# Designing a minibinder against glia maturation factor

The binder covers a patch of glia maturation factor made of an exposed helix, the strands and loops beside it, and the N-terminal segment. The binder itself has 67 residues and three helices.

Target sequence: MSSALVVCEVDDGLQEKLKKFRFRKETSNAAILMKIDMQKQLVVLEEEYEDISLDELREELPERQPRYIVYSYKLTHGDGRVSYPLCFIFCSPVGCKPEQQMMYAGSKNRLVQSAELTKIFEVRNPDDLTEDWLKQKLSFFR

Starting binder sequence: EEEDESEEERLRRLRRRFRRLFIRLFRQGGEEGLSEEDWEFFEEIFEDALEYYDENGESLEEFLEEQ

Modelled complex:
Amino acid sequence: MSSALVVCEVDDGLQEKLKKFRFRKETSNAAILMKIDMQKQLVVLEEEYEDISLDELREELPERQPRYIVYSYKLTHGDGRVSYPLCFIFCSPVGCKPEQQMMYAGSKNRLVQSAELTKIFEVRNPDDLTEDWLKQKLSFFR
Amino acid sequence: EEEDESEEERLRRLRRRFRRLFIRLFRQGGEEGLSEEDWEFFEEIFEDALEYYDENGESLEEFLEEQ
Repeated sequence: MSSALVVCEVDDGLQEKLKKFRFRKETSNAAILMKIDMQKQLVVLEEEYEDISLDELREELPERQPRYIVYSYKLTHGDGRVSYPLCFIFCSPVGCKPEQQMMYAGSKNRLVQSAELTKIFEVRNPDDLTEDWLKQKLSFFR
Repeated sequence: EEEDESEEERLRRLRRRFRRLFIRLFRQGGEEGLSEEDWEFFEEIFEDALEYYDENGESLEEFLEEQ
């Protein structure tokens, strides 16, 4: 593949999906899984999930390939209140090709800006992508 | 000695070049600056790259020269 790394644009269809995802009625955990199409140099939709736990989502992630995730997490607060924070998760497993890791890392912020997301988290080991991990990360937001 | 670059000197040189690539991509993405988390990630992927190229018998130096 090309040796020249670039920042990827966001596919128009994906932008529309992300916009609709922000305005959906929330009743369950939901996710959008995204990848970079290295040939088109474009961030594209891989899959949508209307009801999926983080445990189930981990099983959908490829070995040794990065992915971006937007996860709507049904969060029960200490006082019993329920909310649905939108979490952007960049998963970059050990053992990925450096070209992919760099393109995903460099393209992350354009995607985040396009999706207008504010809760951005990174994970290197998919086994660490757990509900407890996410709750801990969310504890730093008010 | 001076003819043989120390491992520490080689890693500093490679890190500098890898860092320039990383910064270039972030600037292309419209980033004003990199967060502490971005730099922590940089360190991790630099270590990954060293291991990846070594395990696959490839040259990180050659890859960086192409960038």

All structures and binding changes here are computed rather than measured, reflecting how a predictive model rates each variant's interface. Each round makes substitutions in the parent sequence, the best binder so far.

1. Q: What happens with p.Gly30Tyr and p.Glu31Tyr in the loop after helix 1, plus p.Tyr52Glu in helix 2? A: The variant ranks lower and is dropped. In the parent, Glu31 hydrogen-bonds to target Asn109, and Tyr52 lies against target Cys96, Lys97 and Pro98. Glutamate may replace that ring poorly, and the loop may need glycine's flexibility, but the variant cannot be placed reliably enough to tell.

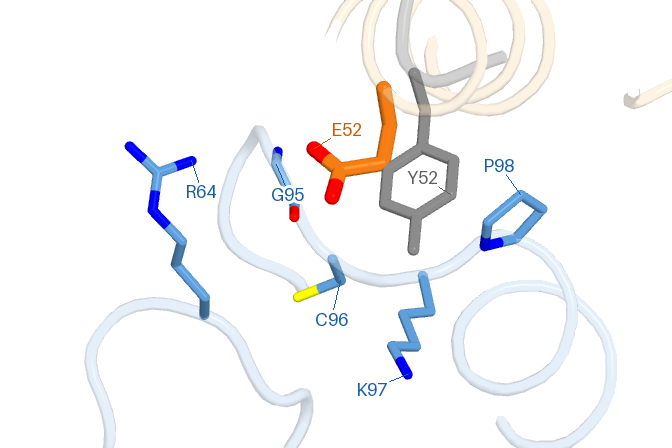
The p.Tyr52Glu site, with the old side chain gray, the new one orange, and target residues including Cys96, Lys97 and Pro98 blue. Throughout, dashed lines are the polar contacts of just the one model drawn; the discussion ignores those that don't recur across predictions.

2. Q: How do p.Phe18Tyr and p.Gln28Glu, both in helix 1, fare? A: Predicted binding is improved, and this becomes the parent sequence. Tyr18 keeps an aromatic ring against target Met102. Glu28 retains the contact with target Val7 and its own backbone hydrogen bond to target Arg110, but loses glutamine's bond to the Val7 backbone. These contacts do not explain the gain.

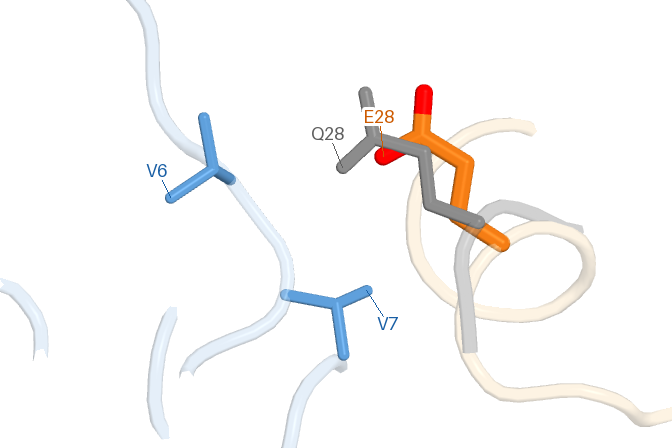
The p.Gln28Glu substitution beside target Val6 and Val7.

3. Q: What follows from pairing p.Leu21Phe in helix 1 with p.Tyr52Glu? A: The predicted effect is strongly negative, so the parent stays. Binder position 21 moves from target Met102 to Leu5, and binder Leu25 loses both. Glu52 reaches target Gly95 and Pro98 but gives up Cys96 and Lys97. Crowding by phenylalanine or loss of the tyrosine ring could each be responsible.

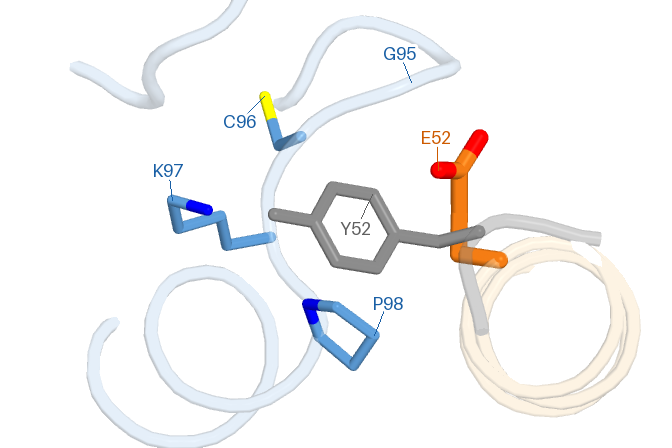
The p.Tyr52Glu substitution with target Gly95 through Pro98.

4. Q: Where do p.Phe26Met, p.Tyr53Phe and p.Glu66Gln, one in each helix, leave the design? A: It is less likely to bind, by the model, and is set aside. Met26 meets target Ala105, Phe53 keeps target Pro98, and Gln66 lets go of target Ser2. Binder Arg24 also loses its hydrogen bond to the target's Leu5 backbone, so a looser hold on the N-terminal segment may contribute.

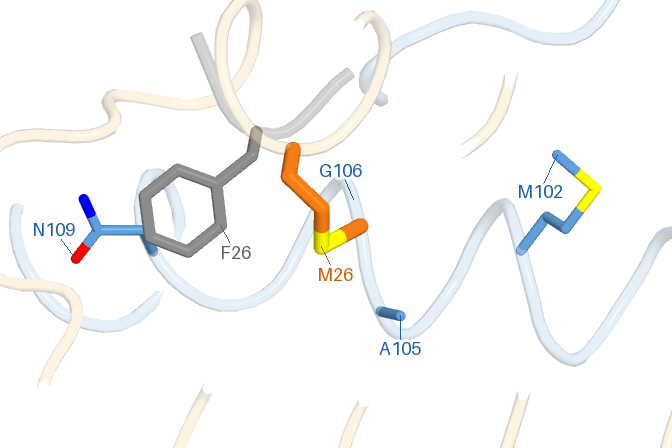
The p.Phe26Met substitution near target Met102, Ala105, Gly106 and Asn109.

5. Q: What about p.Phe41Asn and p.Tyr52Arg in helix 2, with p.Phe63Leu in helix 3? A: This ranks far lower and is discarded. In the parent, Phe41 covers target Phe90, Ser92 and Arg124, Tyr52 covers target Cys96 through Pro98, and Phe63 meets target Leu5 and Glu99. The variant has no dependable docked position, plausibly because so much flat aromatic surface disappears at once.

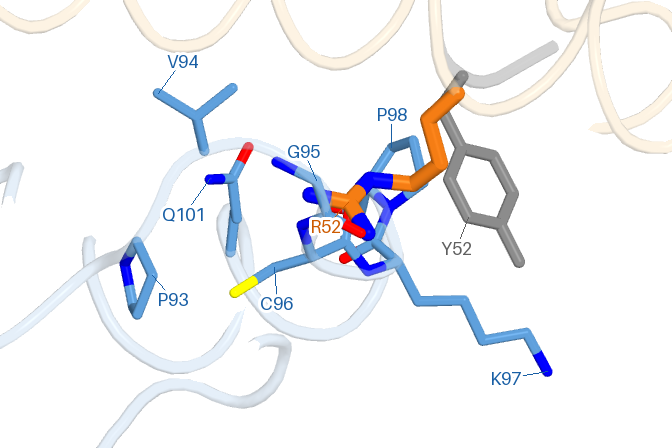
The p.Tyr52Arg variant laid onto the earlier pose, with target Pro93 through Pro98 and Gln101.

6. Q: And if p.Phe26Met and p.Tyr53Phe come with p.Glu31Val? A: The design ranks higher and becomes the parent sequence. Met26 only grazes target Ala105 and Gly106, and Phe53 stays on target Pro98. Val31 keeps the contact with target Asn109, to which binder Gly29 gains a backbone hydrogen bond. Comparison with round 4 suggests that valine helps seat the loop, though the variants also differ at position 66.

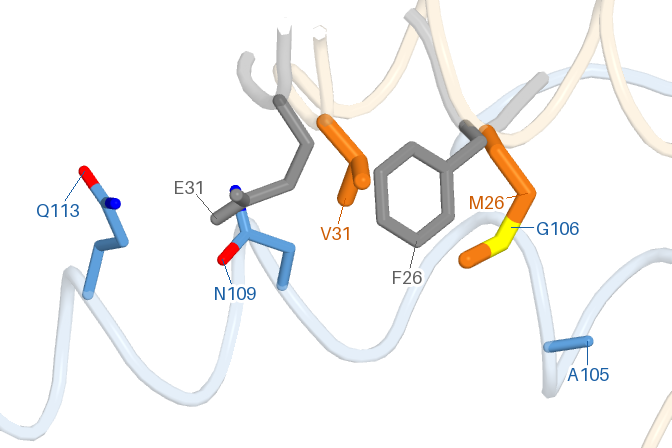
The p.Glu31Val and p.Phe26Met substitutions with target Ala105, Gly106, Asn109 and Gln113.

7. Q: What do p.Leu25Val, p.Val31Thr and p.Phe63Tyr do together? A: Predicted binding is greatly reduced, and none is kept. The binder shifts: position 25 leaves target Leu5, Val6 and Met102 for Glu99, position 31 leaves target Asn109 for Pro98, and Tyr63 disengages. The backbone hydrogen bonds to target Asn109 and Arg110 vanish. Valine may be too short to bridge the target's N-terminal segment and helix as leucine does.

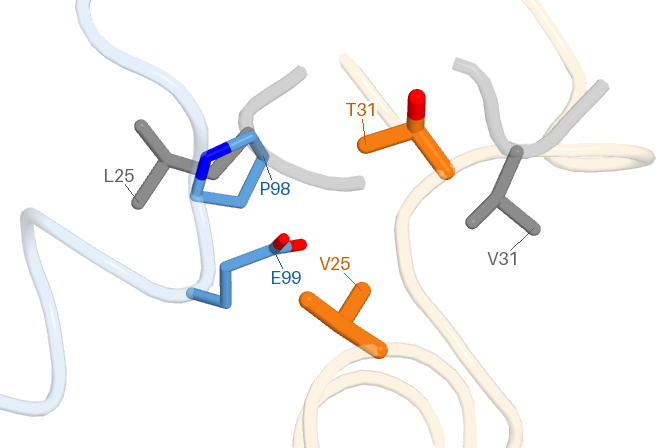
The p.Leu25Val and p.Val31Thr substitutions by target Pro98 and Glu99, with the old binder laid onto the new pose.

8. Q: How does the model treat p.Glu7Arg, p.Asp54Glu and p.Glu66Gln? A: Predicted binding is essentially unchanged, and the parent stays. Binder positions 7 and 54 have no lasting target contact before or after, while position 66 trades a faint touch on target Ser2 for one on Ser3.

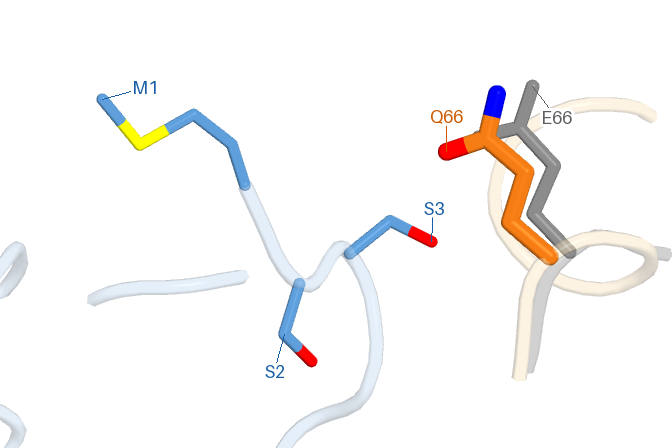
The p.Glu66Gln substitution near target Met1, Ser2 and Ser3.

9. Q: What comes of p.Glu32Pro in the loop, p.Glu47Ala in helix 2 and p.Glu65Asp in helix 3? A: The variant ranks about level and is not adopted. None of these positions engages the target, and loops generally accept proline more readily than helices do. Binder Phe63 slips off target Pro98 at no evident cost.

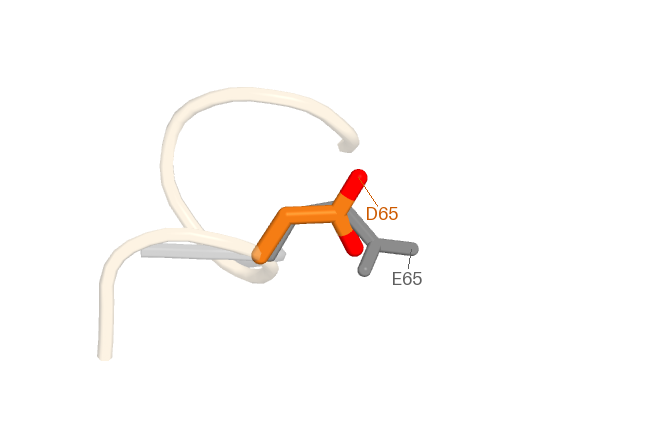
The p.Glu65Asp substitution, with no target residue close enough to draw.

10. Q: What is the effect of p.Gly29Tyr, at the end of helix 1, with p.Phe41Gln? A: The pair is computed to be highly unfavorable and is dropped. The model finds no trustworthy arrangement for it. Tyrosine may crowd the spot where the binder's backbone bonds to target Asn109, and polar glutamine may be a poor stand-in for a ring against target Phe90.

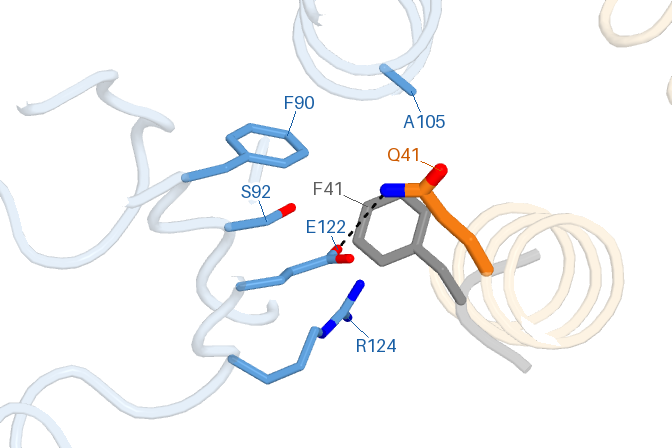
The p.Phe41Gln substitution with target Phe90, Ser92, Ala105, Glu122 and Arg124.

11. Q: How about p.Glu1Asn at the N-terminus and p.Leu50Phe in helix 2? A: The predicted effect is negative, so the parent remains. Neither position holds the target in either design. Elsewhere, binder Glu28 loses target Val7 while other helix 1 residues gain contacts, which hints at an indirect rearrangement without explaining the decline.

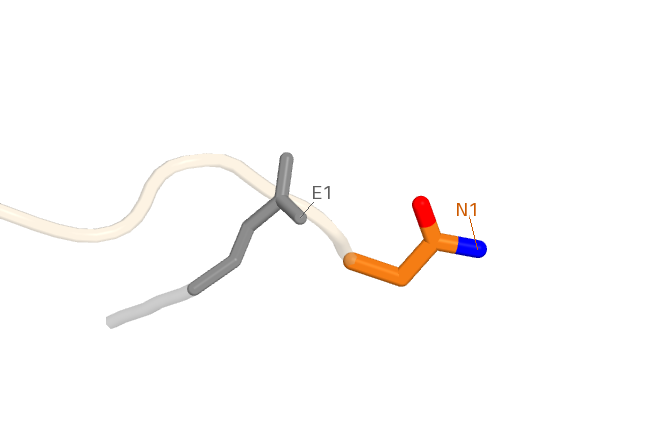
The p.Glu1Asn substitution, with the old binder laid onto the new pose and no target residue nearby.

12. Q: What if p.Glu7Arg is joined by p.Glu51Arg in helix 2? A: By the model, this design is much less likely to bind, and it is discarded. Neither site has a stable target partner, so contacts offer little explanation. Reversing both charges makes the acidic binder considerably less negative, which might matter near a surface bearing lysines and arginines.

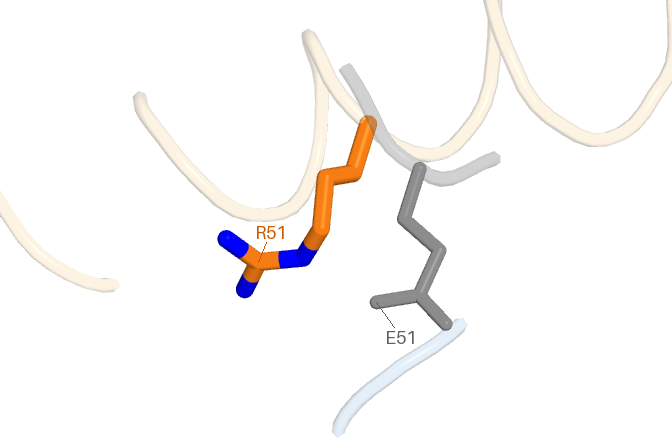
The p.Glu51Arg substitution, with no target residue in drawing range.

13. Q: Where do p.Leu21Val and p.Phe41Val rank? A: Lower than the parent, which is retained. Val21 keeps target Met102 but no longer reaches Leu5. Val41 loses target Phe90, Ser92 and Arg124 and merely brushes Ala105 and Glu122. Both sites stay hydrophobic, so lost size and reach are the likely cause.

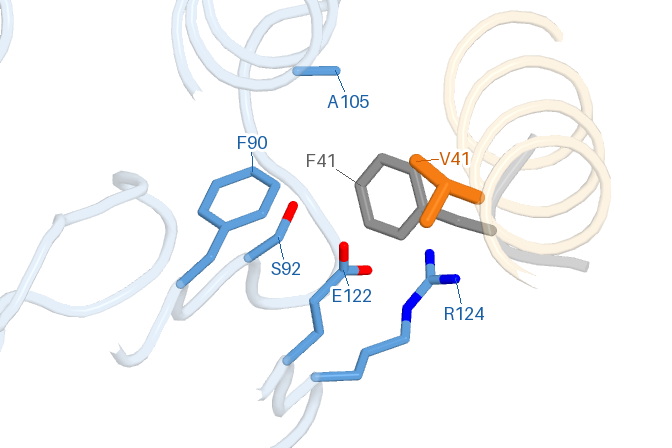
The p.Phe41Val substitution with target Phe90, Ser92, Ala105, Glu122 and Arg124.

14. Q: What does p.Glu1Asn do alongside p.Glu66Gln? A: The predicted effect is about neutral, and neither is carried forward. Asn1 stays clear of the target, and Gln66 turns a glancing contact with target Ser2 into a hydrogen bond without net benefit. This makes p.Leu50Phe the likelier cause of the decline in round 11.

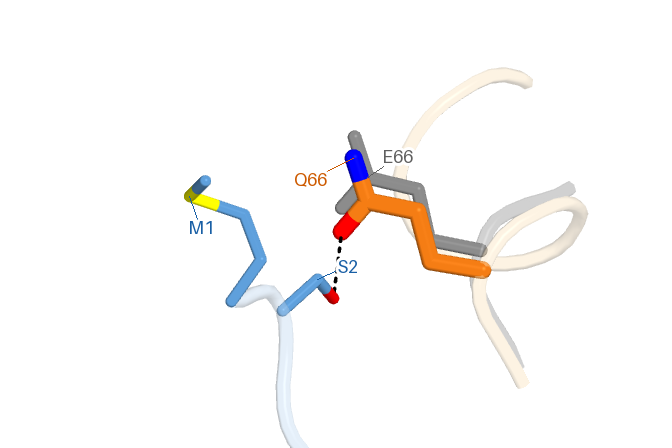
The p.Glu66Gln substitution beside target Met1 and Ser2.

15. Q: How do p.Glu44Tyr and p.Ala49Trp in helix 2 turn out? A: They are computed to be unfavorable and are dropped. Tyr44 hydrogen-bonds to the target backbone at Ser92 and Val94, and Trp49 meets target Pro98 as alanine does. However, target Arg124 loses its salt bridges to binder positions 44 and 48, suggesting that charge pairing is worth more here than the added contacts.

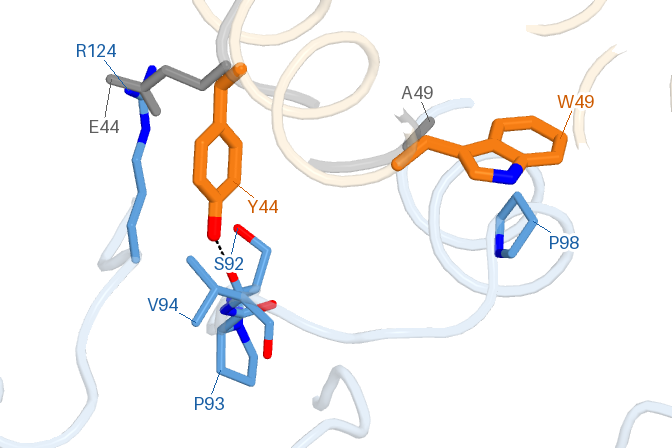
The p.Glu44Tyr and p.Ala49Trp substitutions with target Ser92, Pro93, Val94, Pro98 and Arg124.

16. Q: What results from p.Glu51Arg with p.Glu66Gln? A: Predicted binding hardly moves, and the parent stands. Arg51 skims target Val94, and Gln66 drifts off target Ser2. Each arginine from round 12 is thus tolerated without the other, pointing to their combination as the problem there.

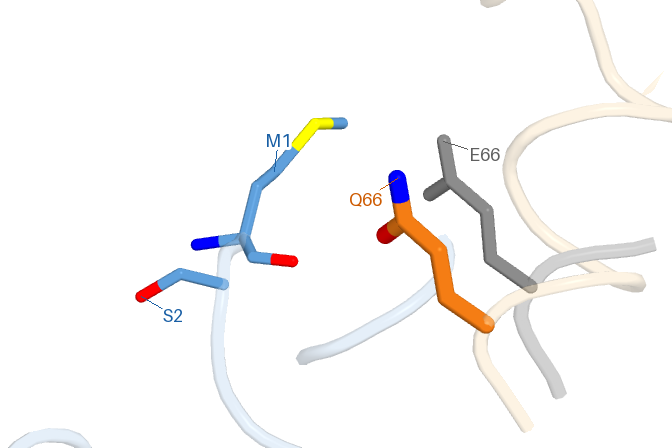
The p.Glu66Gln substitution with target Met1 and Ser2.

17. Q: What about p.Glu28Tyr and p.Phe63Ile? A: Predicted binding is reduced, so both are set aside. Tyr28 preserves the contact with target Val7 and the backbone bond to Arg110, while Ile63 keeps target Glu99 but loses Pro98. That same loss is tolerated in round 9, so the missing negative charge or altered shape may matter more.

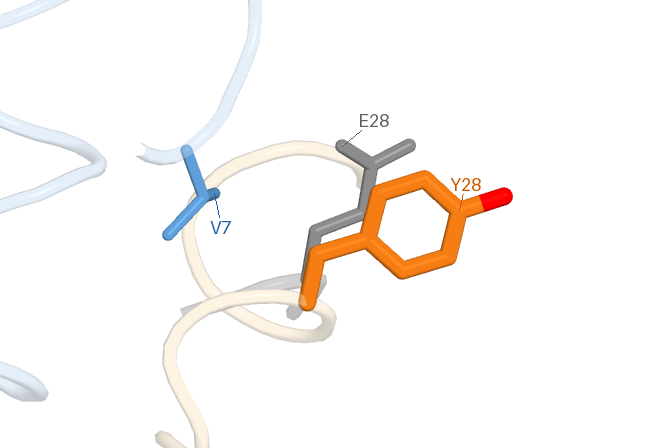
The p.Glu28Tyr substitution next to target Val7.

18. Q: How do p.Arg20Glu, p.Val31Gln and p.Glu66Ser compare with the parent? A: They rank about the same and are not adopted. Position 20 remains off the interface, Gln31 rests against target Asn109 as valine does, and Ser66 keeps a slight touch on target Ser2. Position 31 apparently need not be hydrophobic.

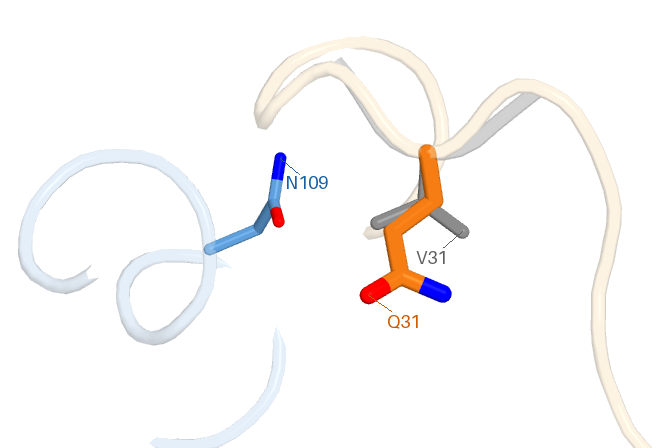
The p.Val31Gln substitution beside target Asn109.

The best design comes from round 6 and carries p.Phe18Tyr, p.Phe26Met, p.Gln28Glu, p.Glu31Val and p.Tyr53Phe. It ranks far higher than the start, and its interface is predicted with confidence.

Final binder sequence: EEEDESEEERLRRLRRRYRRLFIRLMREGGVEGLSEEDWEFFEEIFEDALEYFDENGESLEEFLEEQ

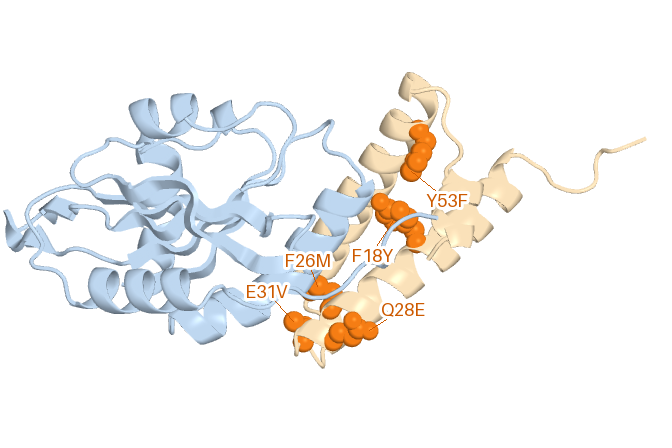
The final complex, with the target pale blue, the binder pale orange and side chains that differ from the start as orange spheres.

What does this target want from a binder? Because substitutions come in groups, preferences at single positions are inferences. The predictions favor hydrophobic side chains around target Met102, supplied by binder Tyr18, Leu21, Phe22, Leu25 and Ile45, with the leucines long enough to reach target Leu5. They favor aromatic rings at position 41, against target Phe90, and at 52, 53 and 63, around target Pro98. They also favor acids at 44 and 48 to pair with target Arg124, glutamate at 28 beside target Val7, and, by target Asn109, glycine at 29 and valine or glutamine at 31.

The predictions disfavor designs that shorten those leucines, remove the ring at 41 or 52, put tyrosine in place of the glycines at 29 or 30, break the salt bridges, or reverse the charges at 7 and 51 together.